# Reworking an antibody Fv against an NYN domain-containing protein

The starting design was an antibody Fv modelled against an NYN domain-containing protein. Its heavy chain (HC) faced several target arginines, while its light chain (LC) lay across two helices and their neighboring loops. All structures and binding effects here were computed, not measured.

Target sequence: MKTIVLIDGGHLRVLARQAGLIYDADLIEAVGLGCVDRAEALIRIQYYDCVPFNGVVRLPVTGVERDFAGTDRWLYDLSERDYMMVRLGTLKFRGFKPRALPLAPGLTDDDFRPDFEQRGLDLRIGLDIADIVSQRSAERLIWVTGDPGLAPAFEHARQRGLQVIVVTFPGQRVPPELLWAADVNRRMEWPAN

Starting design: VH: QVQLKQSGAELMKPGASVKISCKATGYNVADYYMEWVKQRPGHGLEWIGEILTKLDIINYNEKFKGKATLTADTSSNTAYMQLSSLTSEDSAVYYCARGPDYDSYYRGNGPFEFWGQGTSVTVSS VL: DIQLTQSPASLSASVGETVTITCRASGNAYDFIAWYQQKQGKSPQLLVYNADNLEDGVPSRFSGSGSGTQYSLKINSLQPEDFGNYYCQHNNNGRHTFGGGTKLELK

Folding the sequences together gives this model.
């Protein structure tokens, strides 16, 4: 069966770090290839992530300027690997949120965290799934994530006759909503790191 | 203002264990990676491991697995490193350092921004 | 693991000179390189992160550069307070490594 793998980079990163693994392009590639059965015809691995936010913001208590400067060169290396398609959203800085409520007196800048909103990523995933369905470019979708937020898009694919496989790892806390959106729960061991 | 205050110097016998504390002020210790670093006299810096209690993450340099144990007590805002089965090779200055927060745009690749003053451990021969 | 080789291991220079310290990675570090200064008897202090971003409060005479496997720290117009040890570091998500260090001494 023709198979496309969809990887949620944000959630895979957290899962890998909780498992004590180094998160890099080699791990992502090994996960994408390793979640495919030998009887499945892999068409493409679609990796979804956001480029780092770059810009200057004012810290919430002191007003001191902070320069957010990240790098995305490793994403370009990932995009050059066989089967790999990297799909990028953007991060928008939305201000600072308190780390805990209610607020205590004597706050410092570190009592707040930056609030980054992912823009375009969920829409990109949804459009890509809709295109896969309409073009019949795959018969099976393999979903690598820990977040059920896109379950409706995968439910749509199922309603249109695609099989949906969710990949889960040892020790992962799996929300029921992920399992309900999938035809198969494929348990996978972490690749050697 | 962020500060990391480490426990005082230790003179230890071979085979003993030592527990170094790192008390954080100016932030919640649960929200940031706490990094641990070894420096022998006249030598460079060597990463030991990290702990992030918010996400239940503890990572060790392979060289230090079985030697070092990292914990944190969020109620006292203090991180700890225990070194076991001490030998003369463990004589060094040990630092704690604050790495990125759990929700960092660094995606876990961030630098060690604030450092403790260091704790000297001397293992007698 | 990415291994880091710093050069030179020691360097003598005069106040007002410009110096460059290099850090070679055993594989692509993807700009996840930080630089630290450590003065005698003190803890390290962050200077640069992500290869070329200056930490807040660090003088503009410090700059980082590089990509791939080759990175450098440049100090323009050395000041008396700049003498000490310098370390590069690779920050890999879940693994961190340090270079061997460079001792910068007054000539």
């Amino acid at each position: 069966m023709k198979t496309i793998v969809l990887i949620d980079g944000g959630h895979l990163r957290v899962l890998a770090r909780q498992a004590g693994l180094i998160y890099d392009a080699d791990l992502i590639e090994a996960v994408g290839l390793g979640c495919v059965d030998r009887a499945e015809a892999l068409i493409r691995i679609q990796y979804y992530d956001c480029v780092p936010f770059n810009g200057v913001v004012r810290l919430p208590v002191t007003g001191v300027e902070r320069d957010f400067a990240g790098t995305d060169r490793w994403l370009y290396d990932l995009s050059e690997r066989d089967y790999m398609m990297v799909r990028l959203g953007t991060l928008k800085f939305r201000g600072f949120k308190p780390r805990a409520l209610p607020l205590a007196p004597g706050l410092t800048d570190d009592d707040f965290r930056p609030d980054f909103e992912q823009r375009g990523l969920d829409l990109r995933i949804g459009l890509d799934i809709a295109d896969i369905v309409s073009q019949r470019s795959a018969e099976r979708l393999i979903w690598v994530t820990g977040d059920p937020g896109l379950a409706p898009a995968f439910e749509h694919a199922r309603q249109r006759g695609l099989q949906v496989i969710v990949v889960t790892f040892p020790g992962q806390r799996v929300p029921p909503e992920l399992l309900w959106a999938a035809d198969v729960n494929r348990r996978m061991e972490w690749p050697a790191n | 203002q962020v500060q990391l205050k480490q426990s005082g110097a230790e003179l230890m016998k071979p085979g003993a264990s030592v527990k170094i504390s790192c008390k954080a002020t100016g932030y919640n210790v649960a929200d940031y990676y706490m990094e641990w670093v070894k420096q022998r006299p006249g030598h460079g810096l060597e990463w030991i491991g990290e702990i992030l209690t918010k996400l239940d993450i503890i990572n060790y340099n392979e060289k230090f697995k079985g030697k070092a144990t990292l914990t944190a007590d969020t109620s006292s805002n203090t991180a700890y490193m225990q070194l076991s089965s001490l030998t003369s090779e463990d004589s060094a200055v040990y630092y704690c350092a604050r790495g990125p927060d759990y929700d960092s745009y660094y995606r876990g690749n961030g630098p060690f921004e604030f450092w403790g003053q260091g704790t000297s451990v001397t293992v007698s021969s | 693991d990415i291994q880091l080789t710093q050069s030179p291991a020691s360097l003598s220079a005069s106040v007002g000179e410009t110096v460059t310290i290099t850090c070679r990675a055993s594989g692509n570090a993807y700009d996840f390189i930080a630089w630290y200064q450590q003065k005698q008897g003190k803890s390290p202090q962050l200077l640069v992160y992500n290869a070329d971003n200056l930490e807040d409060g660090v003088p503009s005479r410090f700059s980082g550069s590089g990509s791939g496997t080759q990175y450098s720290l440049k100090i323009n117009s050395l000041q008396p307070e700049d003498f000490g040890n310098y370390y590069c570091q690779h920050n890999n998500n879940g693994r961190h490594t340090f270079g061997g260090g460079t001792k910068l001494e007054l000539k």

Numbering runs sequentially along each chain, without an antibody numbering scheme. Binder residues carry HC or LC; all others belong to the target.

HC E50 formed a salt bridge with R17, and the third HC loop, CDR-H3, made others with R99, D110 and R113. CDR-L1 rested on the region around W74, and CDR-L3 against I22 and Y23. Each step modified the best design so far, called the parent.

## Step 1: LC F32Y

LC F32, in CDR-L1, packed against T71 and W74. Tyrosine was predicted to bind better and was carried forward. It preserved that packing and hydrogen-bonded to W74, suggesting that the added hydroxyl found a partner without displacing the ring.

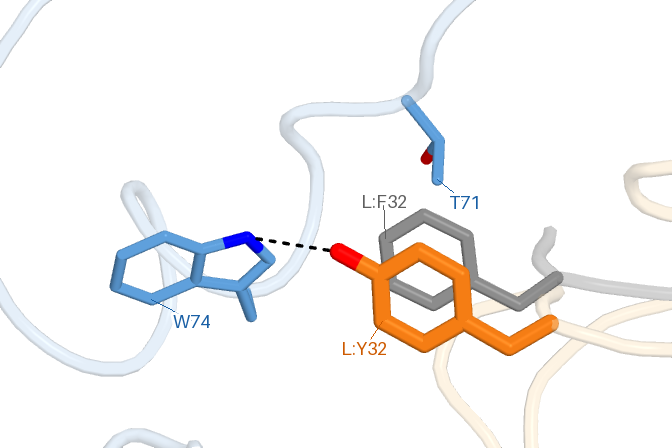
LC F32Y beside target T71 and W74, with the old side chain gray, the new one orange and target residues blue. In every panel, a dashed line is a polar contact in that particular model; the description keeps to bonds found in a majority of the models.

## Step 2: HC Y33F, P100M and S104G

HC Y33, in CDR-H1, packed on R17 and hydrogen-bonded to it. In CDR-H3, HC P100 grazed R17 and HC S104 grazed V14. Predicted affinity decreased sharply, and the changes were dropped. No reliable binding arrangement emerged. Losing a hydroxyl or loosening the loop could be responsible, but the effects could not be separated.

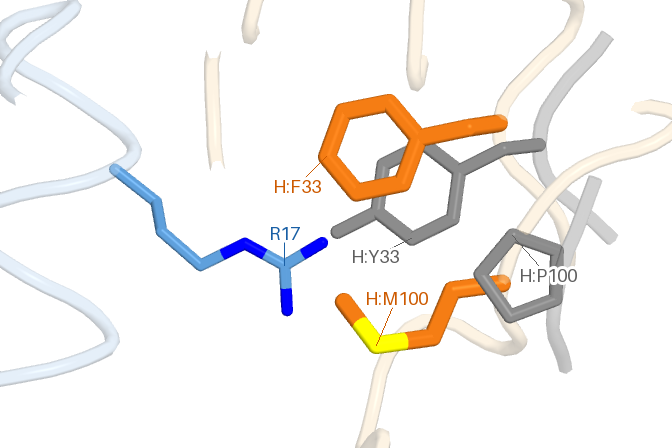
HC Y33F and P100M near target R17.

## Step 3: LC G94A

LC G94, in CDR-L3, made only glancing contact with R17. The modelled interface improved greatly, and alanine joined the parent. It packed against R17 and G20 and formed a backbone hydrogen bond with L21. The methyl group probably filled a small gap while steadying the loop.

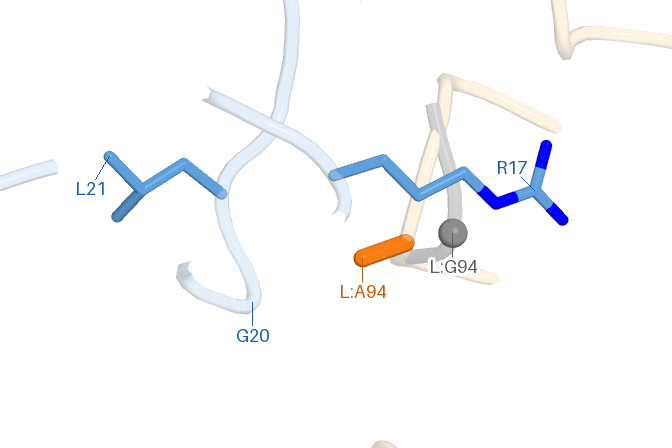
LC G94A with target R17, G20 and L21.

## Step 4: LC Y30N, D31E and N50S

LC Y30 packed on R73, W74 and D77, hydrogen-bonding to the last. LC D31 touched T71 and formed a salt bridge with R73, while LC N50, in CDR-L2, bonded to the A69 backbone. The combination was predicted to be harmless but offered no gain, so the parent stayed. LC N30 still touched W74, but LC E31 scarcely reached R73 and LC S50 had no lasting contact. New hydrogen bonds elsewhere, including LC Y32 to D72, may have compensated.

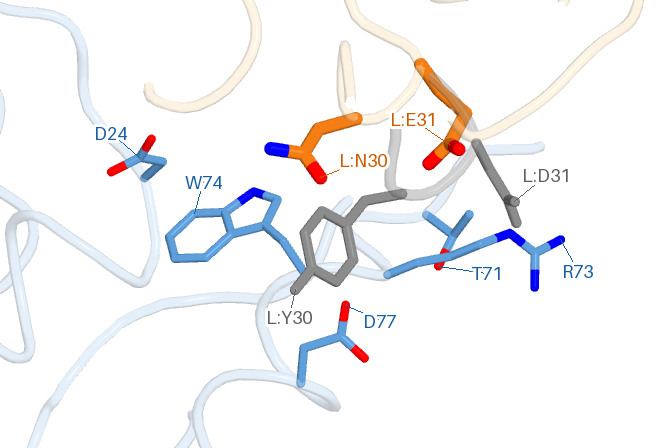
LC Y30N and D31E with target D24, T71, R73, W74 and D77.

## Step 5: LC H96Y

LC H96, in CDR-L3, only brushed R17. Tyrosine was predicted to be harmful and was not kept. It hydrogen-bonded to R17, but LC A94 lost its packing there and LC N93 its bond to the R13 backbone. The larger ring may have disturbed its neighbors.

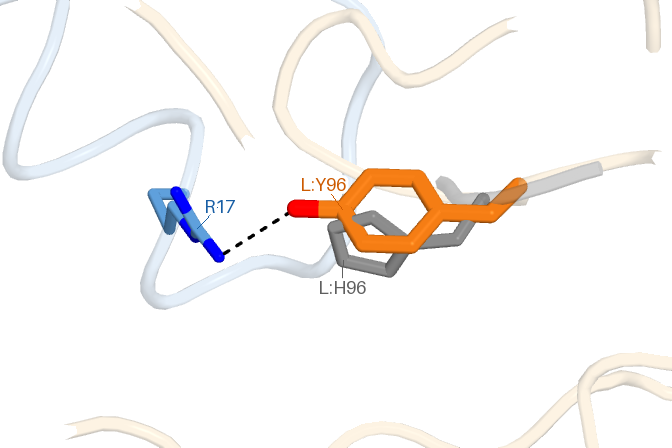
LC H96Y beside target R17.

## Step 6: LC N93S

LC N93, in CDR-L3, hydrogen-bonded to the R13 and L21 backbones, bonded to R17 through its own backbone, and packed on R17, I22 and Y23. With serine, predicted affinity decreased, and the parent stood. The R13 bond and R17 packing disappeared, suggesting that serine could not span the site as the amide did.

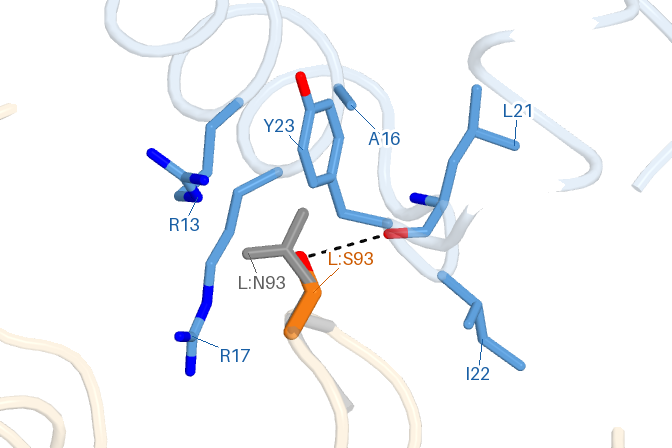
LC N93S among target R13, A16, R17, L21, I22 and Y23.

## Step 7: LC R95L

LC R95, also in CDR-L3, packed on I22 and hydrogen-bonded to the G20 and N193 backbones. Leucine was predicted to bind worse and was discarded. It retained the packing, but its hydrocarbon side chain could not supply the hydrogen bonds, which likely explained the loss.

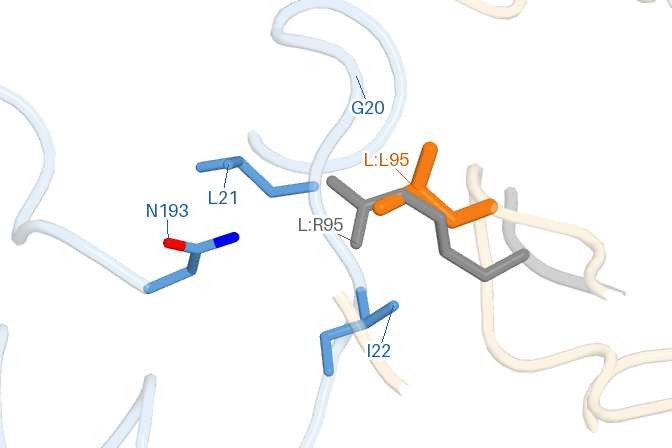
LC R95L with target G20, L21, I22 and N193.

## Step 8: LC N93R

Arginine next replaced LC N93, the link to R13, R17 and the L21–Y23 loop. The change was predicted to be very harmful and was rejected. The complex could not be modelled with confidence. A long, positive side chain plausibly fitted poorly beside two target arginines.

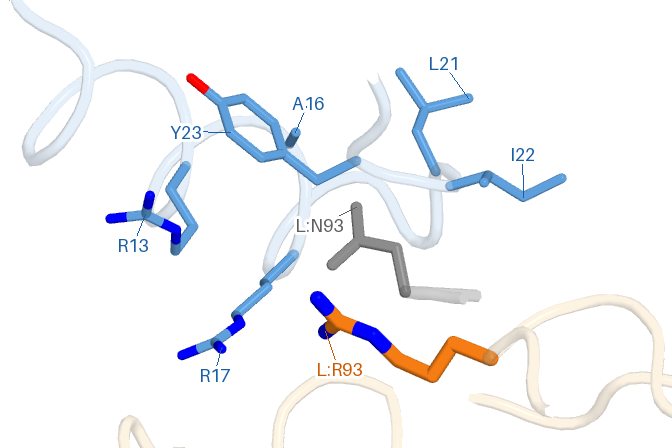
LC N93R at the site formed by target R13, A16, R17, L21, I22 and Y23.

## Step 9: HC G108Y

HC G108, in CDR-H3, hydrogen-bonded to R17 through its backbone. Predicted affinity was essentially unchanged with tyrosine, and the parent was retained. The ring packed on R13 instead, apparently exchanging one interaction for another of similar value.

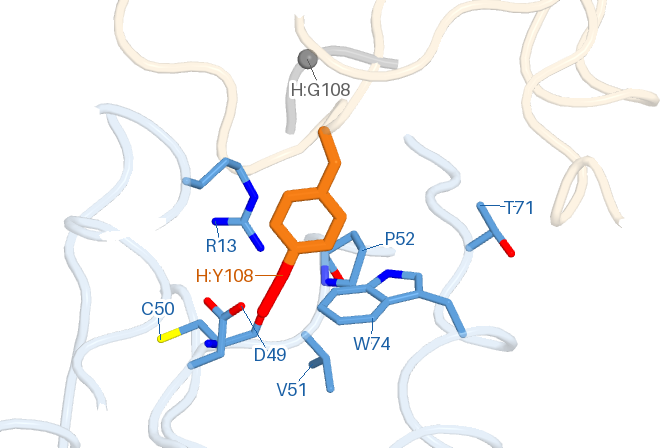
HC G108Y with target R13, D49, C50, V51, P52, T71 and W74.

## Step 10: HC Y33W, HC Y105I and LC N92M

HC Y33 engaged R17, and HC Y105, in CDR-H3, lightly touched F116. LC N92, in CDR-L3, packed on I22 and bonded to the Y23 backbone. This variant was predicted to bind far worse and was abandoned. Without a dependable model of the complex, no single change could be blamed.

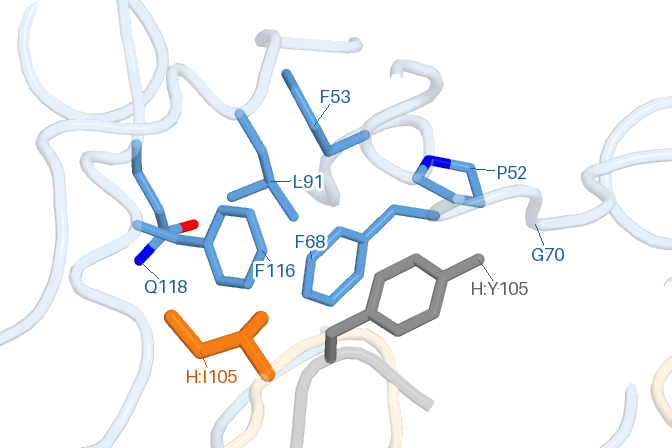
HC Y105I, with the variant laid onto the parent's pose, near target P52, F53, F68, G70, L91, F116 and Q118.

## Step 11: HC Y102E, S104D and R107F

In CDR-H3, HC Y102 skimmed R99 and R113, and HC S104 had no persistent contact. HC R107 formed a salt bridge with D49 but lay close to the like-charged R13. Together the changes were predicted to be helpful, giving a new parent.

HC E102 paired with R113, HC D104 paired with R17, and HC F107 packed on F68, P114 and F116. The loop seemed better matched to this surface, with acids facing arginines and a ring on a hydrophobic patch, although each change's share remained unknown.

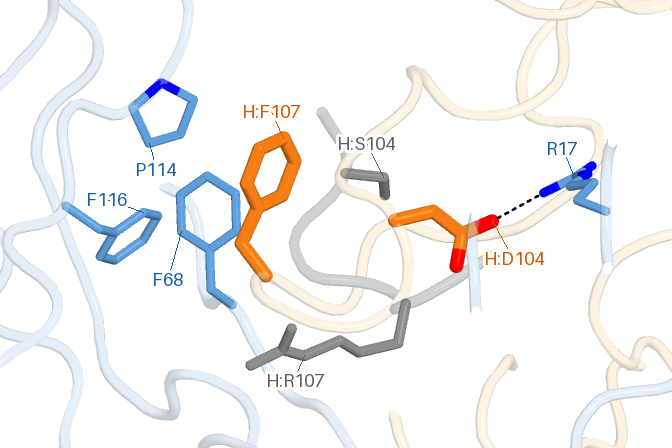
HC R107F and S104D with target R17, F68, P114 and F116, the old binder laid onto the new pose.

## Step 12: HC F107P

HC F107 covered F68, P114 and F116. With proline the modelled interface deteriorated, so phenylalanine stayed. Proline left the patch and merely grazed R13 and R17, and the HC E102 and D104 salt bridges vanished. Lost packing and a constrained backbone probably both contributed.

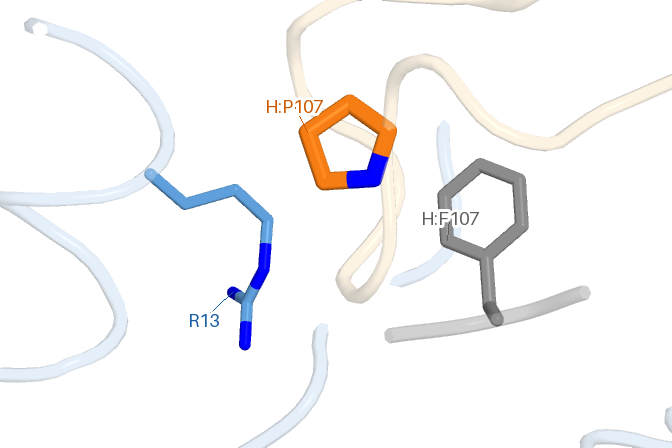
HC F107P near target R13, the old binder laid onto the new pose.

## Step 13: HC K54W, HC F107W and LC N50H

HC K54, in CDR-H2, sat near the like-charged R99 and R113. HC F107 occupied the hydrophobic patch, and LC N50 bonded to the A69 backbone. Predicted affinity decreased steeply, and none was kept. Neither tryptophan held a contact, histidine hardly reached A69, and the HC E102 and D104 salt bridges were lost. Added bulk may have unseated the loops, though the culprit was unclear.

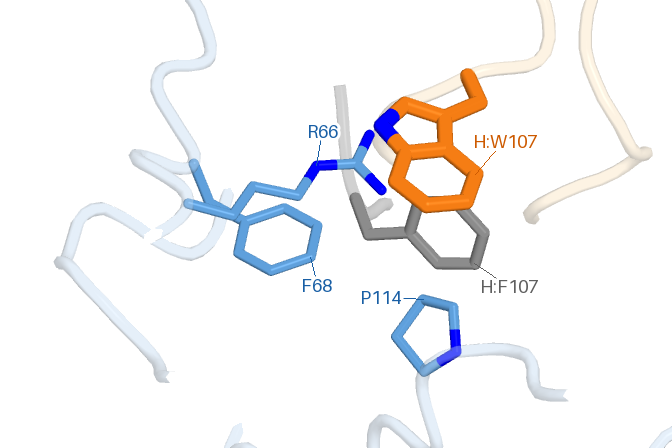
HC F107W with target R66, F68 and P114, the old binder laid onto the new pose.

## Step 14: HC Y33N

HC Y33 both packed on R17 and hydrogen-bonded to it. Asparagine was predicted to bind worse and was set aside. It kept a hydrogen bond but lost the packing, and HC D104 separated from R17. The tyrosine ring may have helped position that arginine.

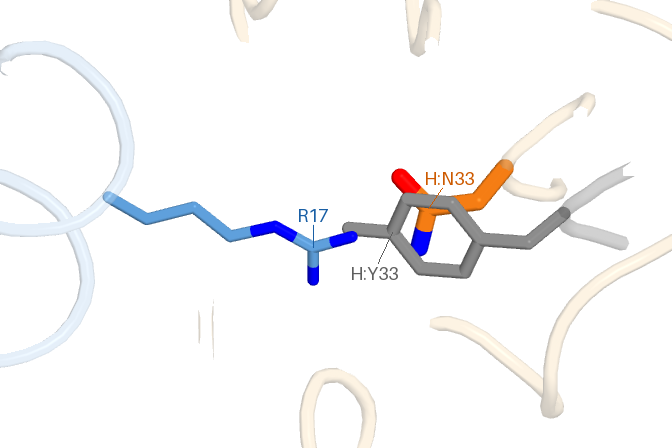
HC Y33N beside target R17.

## Step 15: HC Y106F

HC Y106, in CDR-H3, hydrogen-bonded to R13 and D49, packed on D49, C50 and L91, and made a backbone bond with F53. Removing its hydroxyl was predicted to be harmful, and tyrosine remained. The Fv shifted and phenylalanine found no stable contact, suggesting that the hydroxyl had anchored the ring.

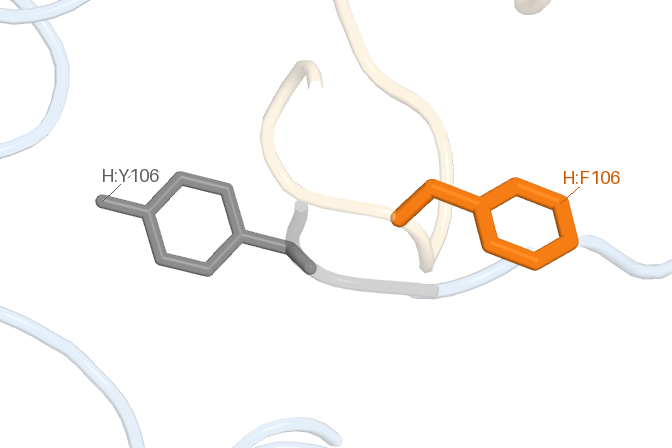
HC Y106F, the old binder laid onto the new pose, with no target residue close enough to be drawn.

## Step 16: LC Y32W

LC Y32 packed on T71 and W74 and hydrogen-bonded to W74. The modelled interface deteriorated with tryptophan, which was not adopted. Packing survived, but the bond was lost and the Fv moved. As with the original phenylalanine, an aromatic surface without the hydroxyl appeared less suitable.

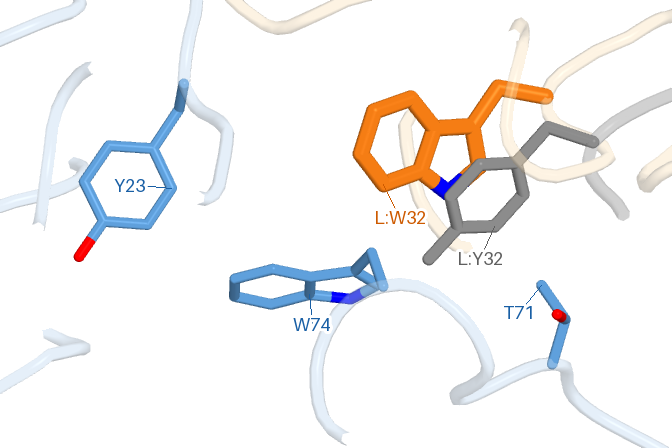
LC Y32W with target Y23, T71 and W74.

## Step 17: LC A94V

LC A94 packed on R17 and G20 and bonded to the L21 backbone. Valine was predicted to bind much worse and was rejected. It extended the packing to L21 and I22, but the L21 bond disappeared, as did bonds from LC N92 and N93 to the target backbone. Its branched side chain probably wedged the loops apart.

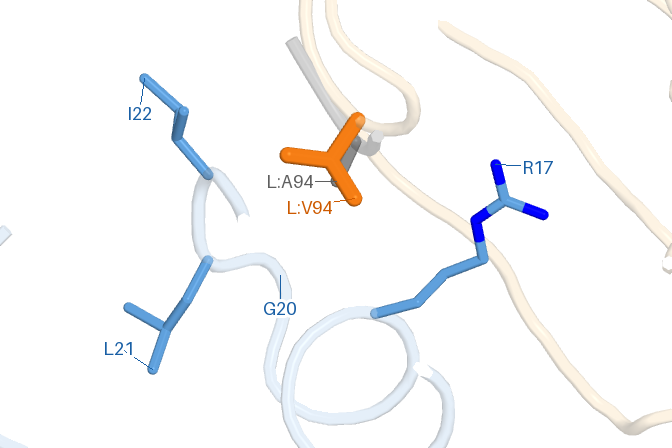
LC A94V with target R17, G20, L21 and I22.

## The resulting design

The best design came from step 11 and carried LC F32Y and G94A with HC Y102E, S104D and R107F. It was predicted to bind far better than the start, with a confidently modelled interface.

Final design: VH: QVQLKQSGAELMKPGASVKISCKATGYNVADYYMEWVKQRPGHGLEWIGEILTKLDIINYNEKFKGKATLTADTSSNTAYMQLSSLTSEDSAVYYCARGPDEDDYYFGNGPFEFWGQGTSVTVSS VL: DIQLTQSPASLSASVGETVTITCRASGNAYDYIAWYQQKQGKSPQLLVYNADNLEDGVPSRFSGSGSGTQYSLKINSLQPEDFGNYYCQHNNNARHTFGGGTKLELK

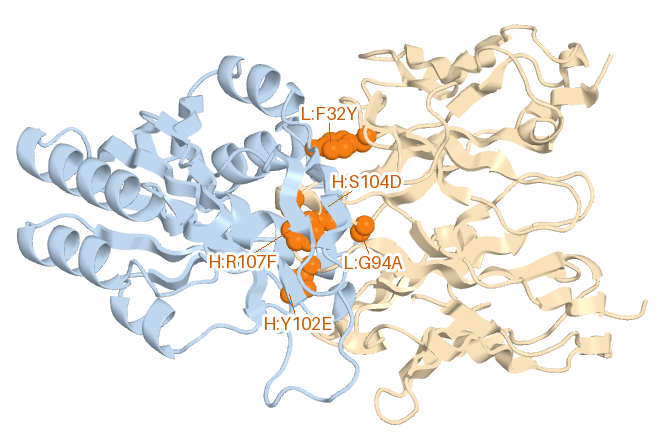
The whole final complex, with the target pale blue, the binder pale orange and side chains that differ from the start as orange spheres.

## What this target wants from a binder

The predictions favored an acidic CDR-H3 facing the target's arginines, with HC D101 at R99, HC E102 and D103 at R113, and HC D104 at R17. They also favored phenylalanine at HC 107 on the F68/P114/F116 patch, although the changes at HC 102, 104 and 107 were introduced together.

Tyrosine was preferred where both ring and hydroxyl could engage: HC 33 at R17, HC 106 at R13 and D49, and LC 32 at W74. Against the target's G20–Y23 loop, the models favored a close fit with backbone hydrogen bonds, supplied by asparagine at LC 93, alanine at LC 94 and arginine at LC 95.

By these predictions, the changes to avoid were extra bulk at LC 93, 94 or 96, proline at HC 107, and removal of the anchoring polar groups. A new contact was of little use when it cost the hydrogen bonds around it.